The target is a Uma2 family endonuclease from Chloroflexota: MTVLEQVYTAEGLWALSHNPENYLRRFELSEGMLIEMSPASFKHGRDALKLGWFITGFVTEHKLGETTAAETGYILFKNLDGKDTVRAPDVGFISAARIPKEGLPEGYFPGAPDFAVEVISPTDQADEVQLKVMQYLKYGTRLIWLVYRKSQTVVVHTPTGSKTFDIDDILDGGDVLPGFKLAVRDIFA

The starting nanobody, numbered sequentially along its chain: EVQLVESGGGLVQPGGSLRLSCAASGFTFSDALLSWVRQAPGKGLEWIGEIGVNGVTDYNPSLKSLVTISRDNSKNTLYLQMNSLRAEDTATYYCTAFFWDYDGFVTAMKYWGQGTTVTVSS

Predicted starting complex, target first:
């Protein structure tokens, strides 16, 4: 028996996610393929919220744009054949210049975040994490933090390369969040 | 008025190399995802590859060793370098652009050029 794999558009993902049967389920799309996300562990949620707190505080103080928490969809790409890509980073940031003049979108944000933070769980597959990073960068994300609690490290990706920061290091917002500094130690404290 | 204009096509011998250009205007080039697509005579469209906003490329696996896509944002130009050309690479080559328009209601914008013809023949 052959089961044809269903391809989803961003609009299809929205409809699926808003079906009452799926209320507590979380999904992303990679080139039309549905990816279901597991519920976060306590430590994952704690780390993600703490990172959101630091980043949102800085963004708000300096009026740099808007931030989002986990489960917020960003439409990275709408393909001609409907094989869209939608990702939901643990923390997202959109610079002020990219906020639509009509106001904040009611649905997913149309476009890649300028800065994305992903808190990596032990069950995440390395190849799938790498694919997500490549997609963010391809569609316009300028800064990505991959946060690994087990090793207490952060891998920073930019279009020009990547670098691993450990517990004794200080993260930098770069050109995306000018002047933003965050000690890696403070994420896990 | 969005324009994408391909150039650099022509006659080339088997084993040769060719660089195609796509000059863009009418939109913010640095915000666009850009791609190359080709159509051989009597055949359907074949995706060659794409280059993202920050330079990340992705290629059709069957063509990956033969092509290189690059962009020069200072010249609003997309390039396709093709090497070791074969008769089956004879086609019309199109560039495409995808970008978001944030003025007013947000709209995904997708455009195609008119194409440039490459003929690989002895």
């Amino acid at each position: 028996m052959t089961v044809l794999e269903q391809v989803y558009t961003a609009e299809g993902l929205w409809a699926l996610s808003h079906n009452p049967e799926n209320y507590l389920r979380r999904f992303e799309l990679s080139e039309g393929m549905l990816i279901e996300m597991s519920p976060a562990s306590f430590k994952h949620g704690r780390d993600a919220l703490k990172l959101g707190w630091f980043i949102t505080g800085f963004v708000t103080e300096h009026k740099l744009g808007e931030t989002t928490a986990a489960e917020t969809g960003y439409i990275l790409f709408k393909n001609l054949d409907g094989k869209d890509t939608v990702r939901a980073p643990d923390v997202g940031f959109i610079s002020a210049a990219r906020i639509p003049k009509e106001g904040l979108p009611e649905g997913y944000f149309p476009g890649a975040p300028d800065f994305a933070v992903e808190v990596i769980s032990p069950t995440d597959q390395a190849d799938e994490v790498q694919l997500k990073v490549m997609q963010y960068l391809k569609y316009g994300t300028r800064l990505i933090w991959l946060v690994y609690r087990k090793s207490q490290t952060v891998v920073v990706h930019t279009p020009t390369g990547s670098k691993t920061f450990d517990i004794d290091d200080i993260l930098d917002g770069g050109d995306v969040l000018p002047g933003f500094k965050l000690a890696v130690r403070d994420i896990f404290a | 008025e969005v324009q994408l204009v391909e150039s650099g096509g022509g006659l080339v011998q088997p084993g040769g190399s060719l660089r195609l250009s796509c000059a863009a205007s009418g939109f913010t080039f640095s915000d666009a995802l850009l791609s190359w697509v080709r159509q051989a005579p009597g055949k359907g469209l074949e995706w060659i590859g794409e280059i993202g906003v920050n330079g990340v490329t992705d290629y059709n696996p069957s063509l990956k060793s033969l092509v290189t896509i690059s962009r020069d944002n200072s010249k609003n130009t997309l390039y396709l370098q093709m090497n070791s050309l074969r008769a089956e690479d004879t086609a019309t080559y199109y560039c495409t652009a995808f970008f978001w328009d944030y003025d007013g209601f947000v709209t995904a914008m997708k455009y195609w050029g008119q194409g440039t013809t490459v003929t690989v023949s002895s």

Every structure and effect on binding here is a computational prediction, not a measurement.

Problem 1. Can the binder replacements W100Y and G104R be regarded as beneficial for engaging the target?

Solution. No, they are predicted to be detrimental. In CDR3, W100 rests against target I75, K78, P110 and G111, while G104 grazes target E102. The variant has no reliable placement. A smaller ring may cover that patch poorly, but either replacement could be responsible.

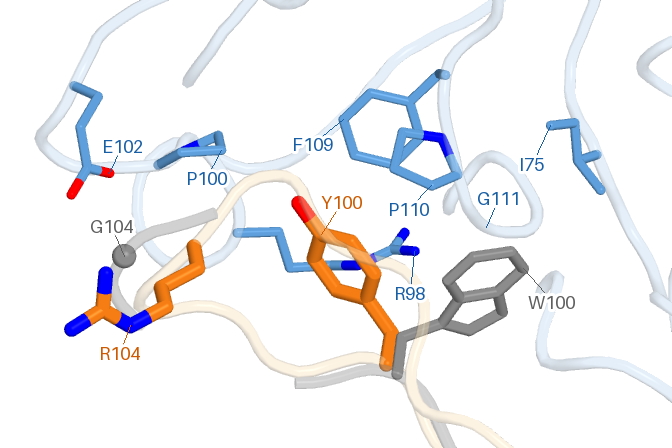
W100Y and G104R, with old side chains gray, new ones orange and target residues, including I75, E102 and P110, blue. Each close-up shows one of several predicted models, with close polar atoms joined by dashes; the text counts only contacts that most of the models share.

Problem 2. What binding outcome is expected from V56I with F98G, relative to the running best?

Solution. Binding is likely impaired. V56 in CDR2 meets target L137 and K138, and F98 in CDR3 meets target F77 and K78. The variant's position is uncertain. Glycine removes an aromatic surface and isoleucine adds bulk beside a target helix, and either might hurt.

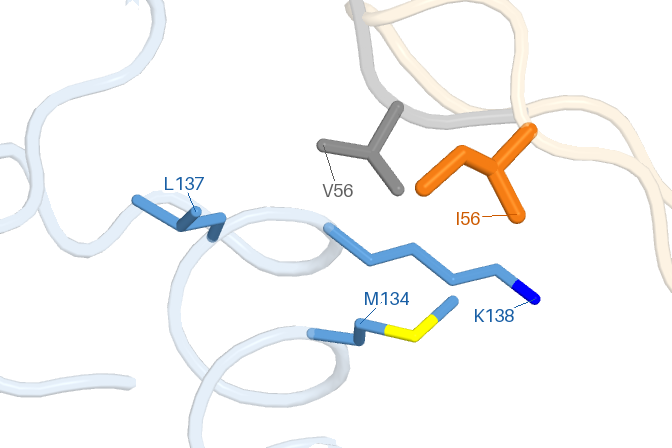
V56I beside target M134, L137 and K138.

Problem 3. Is the V106G version a better binder than the running best?

Solution. Yes, it is predicted to be far better, and it becomes the running best. V106 in CDR3 presses against target P100 and P110, which glycine only brushes. Binder Y102 gains packing with target R98 and P100, plus a backbone hydrogen bond with target K101. Removing the branched side chain probably lets the loop settle more favorably.

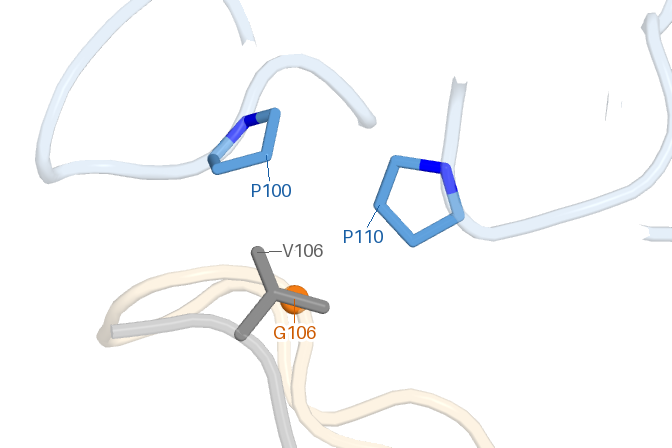
V106G beside target P100 and P110.

Problem 4. Does D58Y impair binding to the target?

Solution. Yes, predicted binding is severely impaired. D58 in CDR2 forms a salt bridge with target K138, despite lying near the negative target E31. With tyrosine, no dependable complex emerges. The lost charge, the bulky ring or both may explain this.

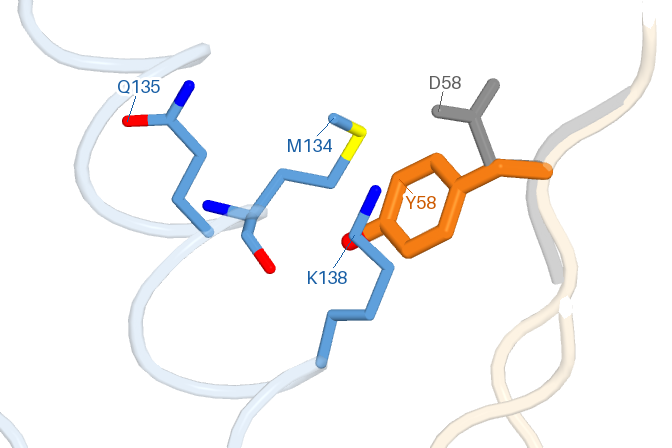
D58Y overlaid on the earlier design's pose, near target M134, Q135 and K138.

Problem 5. Can V56E with W100Y be considered beneficial?

Solution. No, the pair is computed to be highly detrimental. V56 contacts target L137 and K138, and W100 covers the patch around target I75 and P110. The variant cannot be placed with confidence. Both replacements reduce nonpolar surface, a plausible cost, though W100Y again has a partner and cannot be blamed alone.

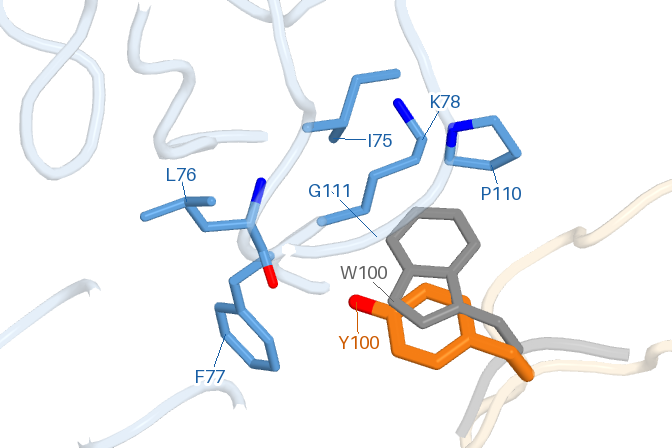
W100Y overlaid on the earlier design's pose, near target I75, K78 and P110.

Problem 6. Give the expected binding outcome of D103T with F105K.

Solution. Binding is likely improved, and both CDR3 replacements carry forward. T103 only skims target K101, giving up the aspartate's salt bridge. K105 lies against target E102, as phenylalanine did. Binder E50, N54 and V56 also lose contacts with target K138, T141 and L137, respectively. Lysine may suit its acidic neighbor, but the contacts do not explain the gain.

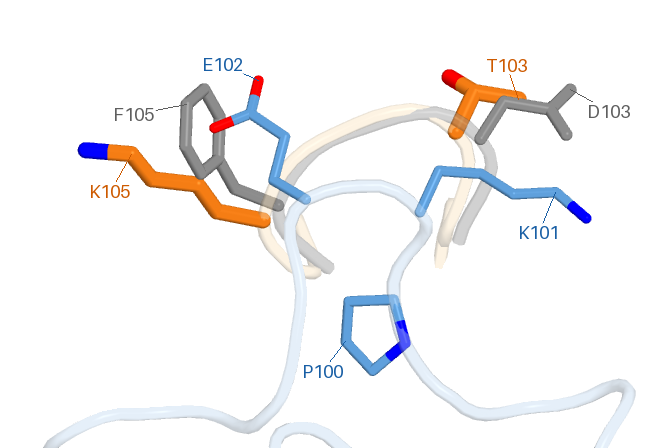
F105K and D103T beside target P100, K101 and E102.

Problem 7. Does the version with A32S and W100P bind better than the running best?

Solution. No, it is modelled as a far poorer binder. A32 in CDR1 has no consistent target contact, whereas W100 spans target I75, K78, P110 and G111. The variant finds no convincing orientation. Proline removes the indole and constrains the backbone, making it the likelier cause, though it is not tested alone.

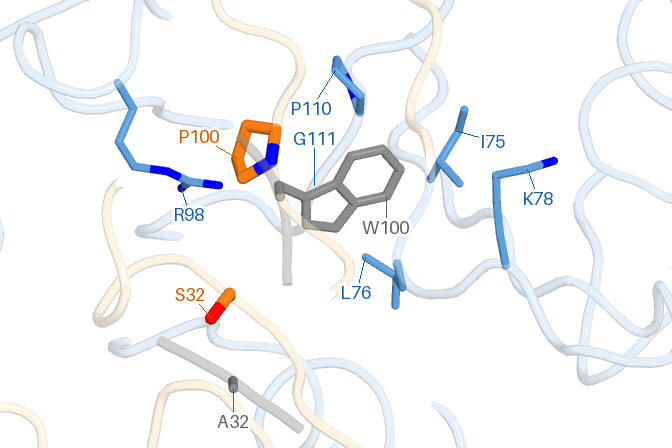
W100P and A32S, shown with target I75, K78, R98 and P110.

Problem 8. Do T103D and K110Y together impair binding?

Solution. No, they improve predicted binding, giving a new running best. D103 restores the salt bridge to target K101. In CDR3, K110 hydrogen-bonds to the backbone of target K78 and N79; Y110 keeps the K78 bond and shifts its packing from K78 to target L80, a suitable nonpolar partner for a ring. Binder E50, N54 and V56 regain their lost contacts. Either replacement may supply the benefit.

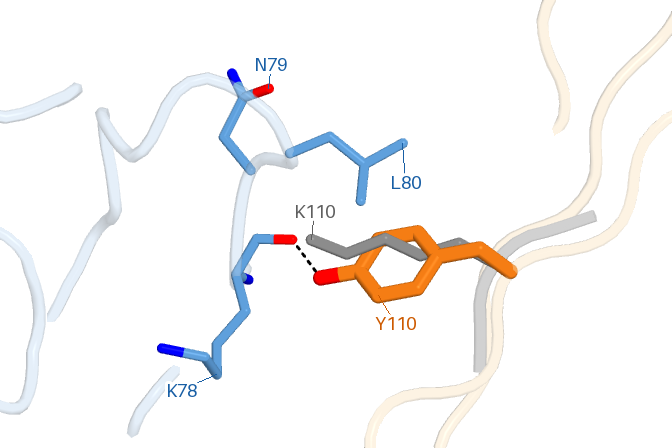
K110Y beside target K78, N79 and L80.

Problem 9. Is G52M beneficial for engaging the target?

Solution. No, it is predicted to be strongly detrimental. G52 in CDR2 lightly touches target K138, and the methionine variant has no trustworthy placement. A long side chain here may crowd that lysine, which forms salt bridges with binder E50 and D58.

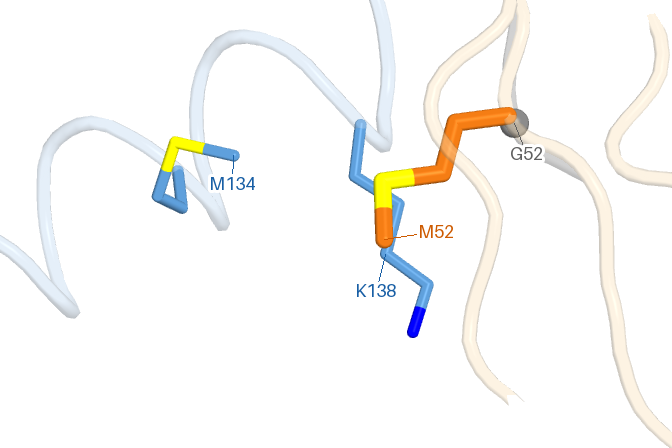
G52M overlaid on the earlier design's pose, near target M134 and K138.

Problem 10. How is K105D with Y110D expected to compare with the running best?

Solution. Binding is likely impaired. D105 still contacts target E102, but now sets like charges together. D110 still meets target L80, but lacks the tyrosine's hydrogen bond to the target K78 backbone. Binder L33 loses its packing with target K138, although binder N54 and W112 gain contacts. Repulsion and the lost bond may both contribute.

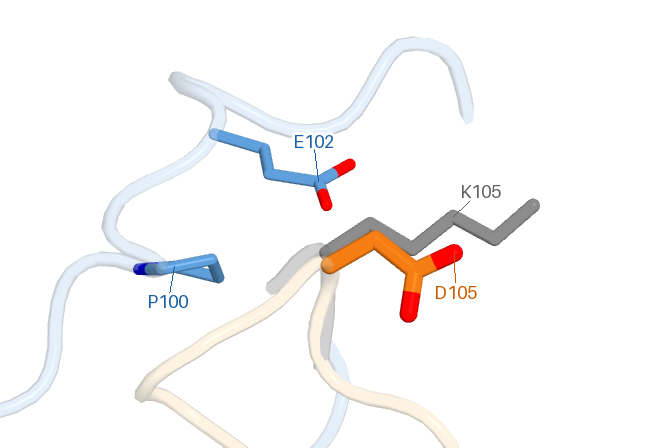
K105D beside target P100 and E102.

Problem 11. Do N54M and G106Y make a better binder than the running best?

Solution. No, the prediction is a much poorer binder. In CDR2, N54 hydrogen-bonds to the backbone of target L137 and T141; methionine merely leans on target R142 and P159. Binder V53 also loses its backbone bond with target K138. Unlike glycine, Y106 packs against target P100, P105 and P110 and bonds to the target G103 backbone. Lost CDR2 bonds, renewed bulk in CDR3 or both may outweigh these additions.

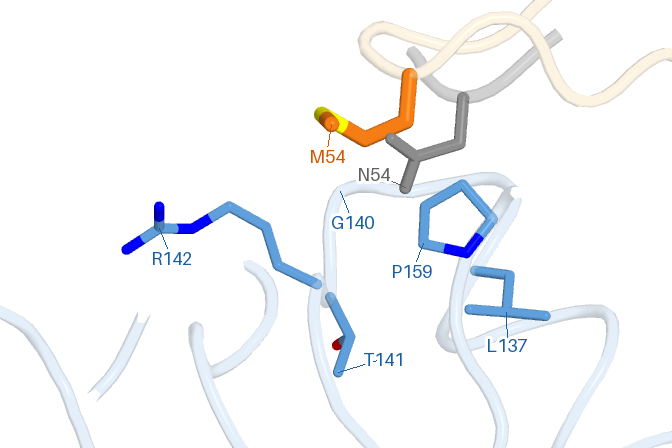
N54M beside target L137, T141, R142 and P159.

Problem 12. Does D58E with G104N impair binding?

Solution. No, predicted binding is about the same, and the running best stays. E58 keeps the salt bridge to target K138, suggesting that charge matters more than length here. N104 loses the glycine's backbone hydrogen bonds with target K101 and E102, but binder K105 gains a backbone hydrogen bond to target E102, perhaps compensating.

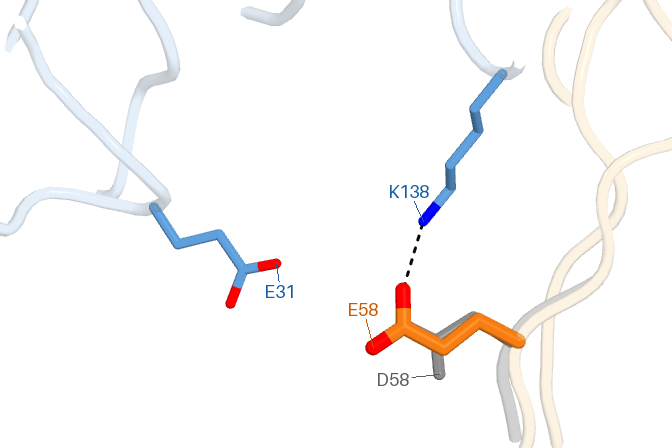
D58E beside target E31 and K138.

Problem 13. Can W100H be regarded as beneficial?

Solution. No, it is computed to be very detrimental. Histidine keeps the tryptophan's contacts with target P110 and G111 but loses those with target I75 and K78. This single replacement suggests that a large ring is needed to span both sides of the patch, consistent with the tyrosine and proline trials.

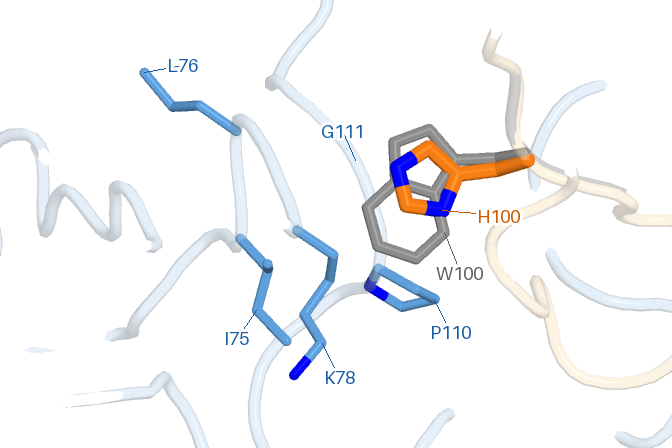
W100H beside target I75, K78, P110 and G111.

Problem 14. State the expected binding outcome of L33D with Y102F.

Solution. Binding is likely to be greatly impaired. L33 in CDR1 nestles against target F77, K138 and Y139, while Y102 hydrogen-bonds to target R98 and the target P110 backbone. The variant's binding mode is unresolved. Aspartate puts charge against aromatic rings, and phenylalanine lacks the hydrogen-bonding hydroxyl, so either could be costly.

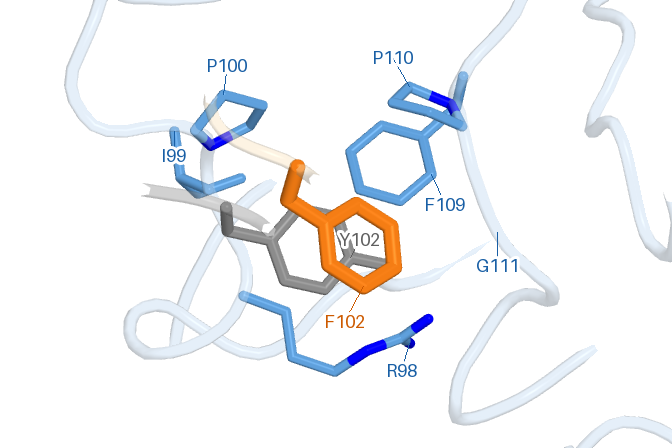
Y102F overlaid on the earlier design's pose, near target R98, F109 and P110.

Problem 15. Is the version with N54R and Y102Q a better binder than the running best?

Solution. No, it is predicted to be far poorer, with no reliable arrangement on the target. Arginine may be too long to reproduce the asparagine's bonds to target L137 and T141, and glutamine lacks the ring that lies against target P100, F109 and P110. Their effects cannot be separated.

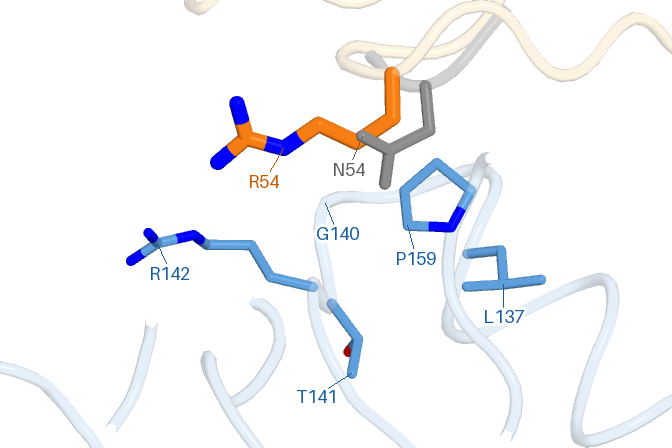
N54R beside target L137, T141 and R142.

Problem 16. Do E50D and G52E impair binding?

Solution. Yes, modelled binding falls sharply. E50 in CDR2 forms a salt bridge with target K138, and G52 sits beside the same lysine. The variant's contacts are uncertain. Aspartate may not reach far enough, while glutamate may crowd the site, as suspected for methionine.

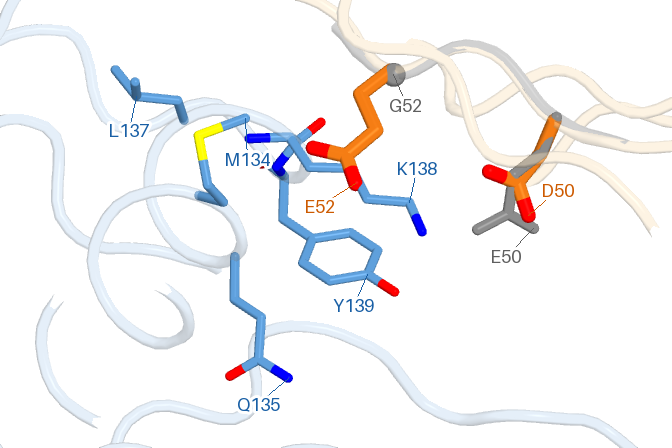
E50D and G52E overlaid on the earlier design's pose, near target M134, K138 and Y139.

The overall best comes from trial 8. It carries F105K, V106G and K110Y and is predicted to bind far better than the start: EVQLVESGGGLVQPGGSLRLSCAASGFTFSDALLSWVRQAPGKGLEWIGEIGVNGVTDYNPSLKSLVTISRDNSKNTLYLQMNSLRAEDTATYYCTAFFWDYDGKGTAMYYWGQGTTVTVSS

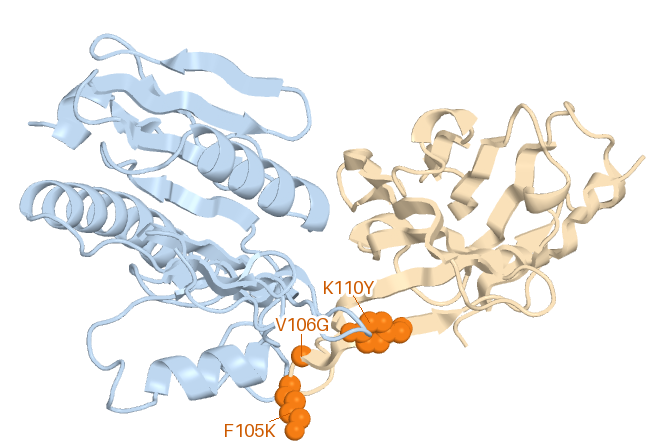
The final complex, with the target pale blue, the binder pale orange and side chains that differ from the start as orange spheres.

The predictions favor a binder that surrounds target K138 with acidic side chains at positions 50 and 58, nonpolar L33, V53 and V56, and glycine at 52, while N54 bonds to the nearby target backbone. In CDR3, they favor aromatic residues: F98 against target F77, W100 spanning target I75 and P110, and Y102 bonding to target R98. Glycine at binder position 106 is the only replacement that improves the prediction when tried alone. Binder K105 near target E102 and Y110 against target L80 are supported only by paired trials.

The predictions argue against shrinking binder W100, adding bulk at 52 or trading the acid at 58 for a ring. Less certainly, they disfavor acids at binder positions 33, 56, 105 and 110, and losing the hydrogen-bonding side chains of N54 and Y102.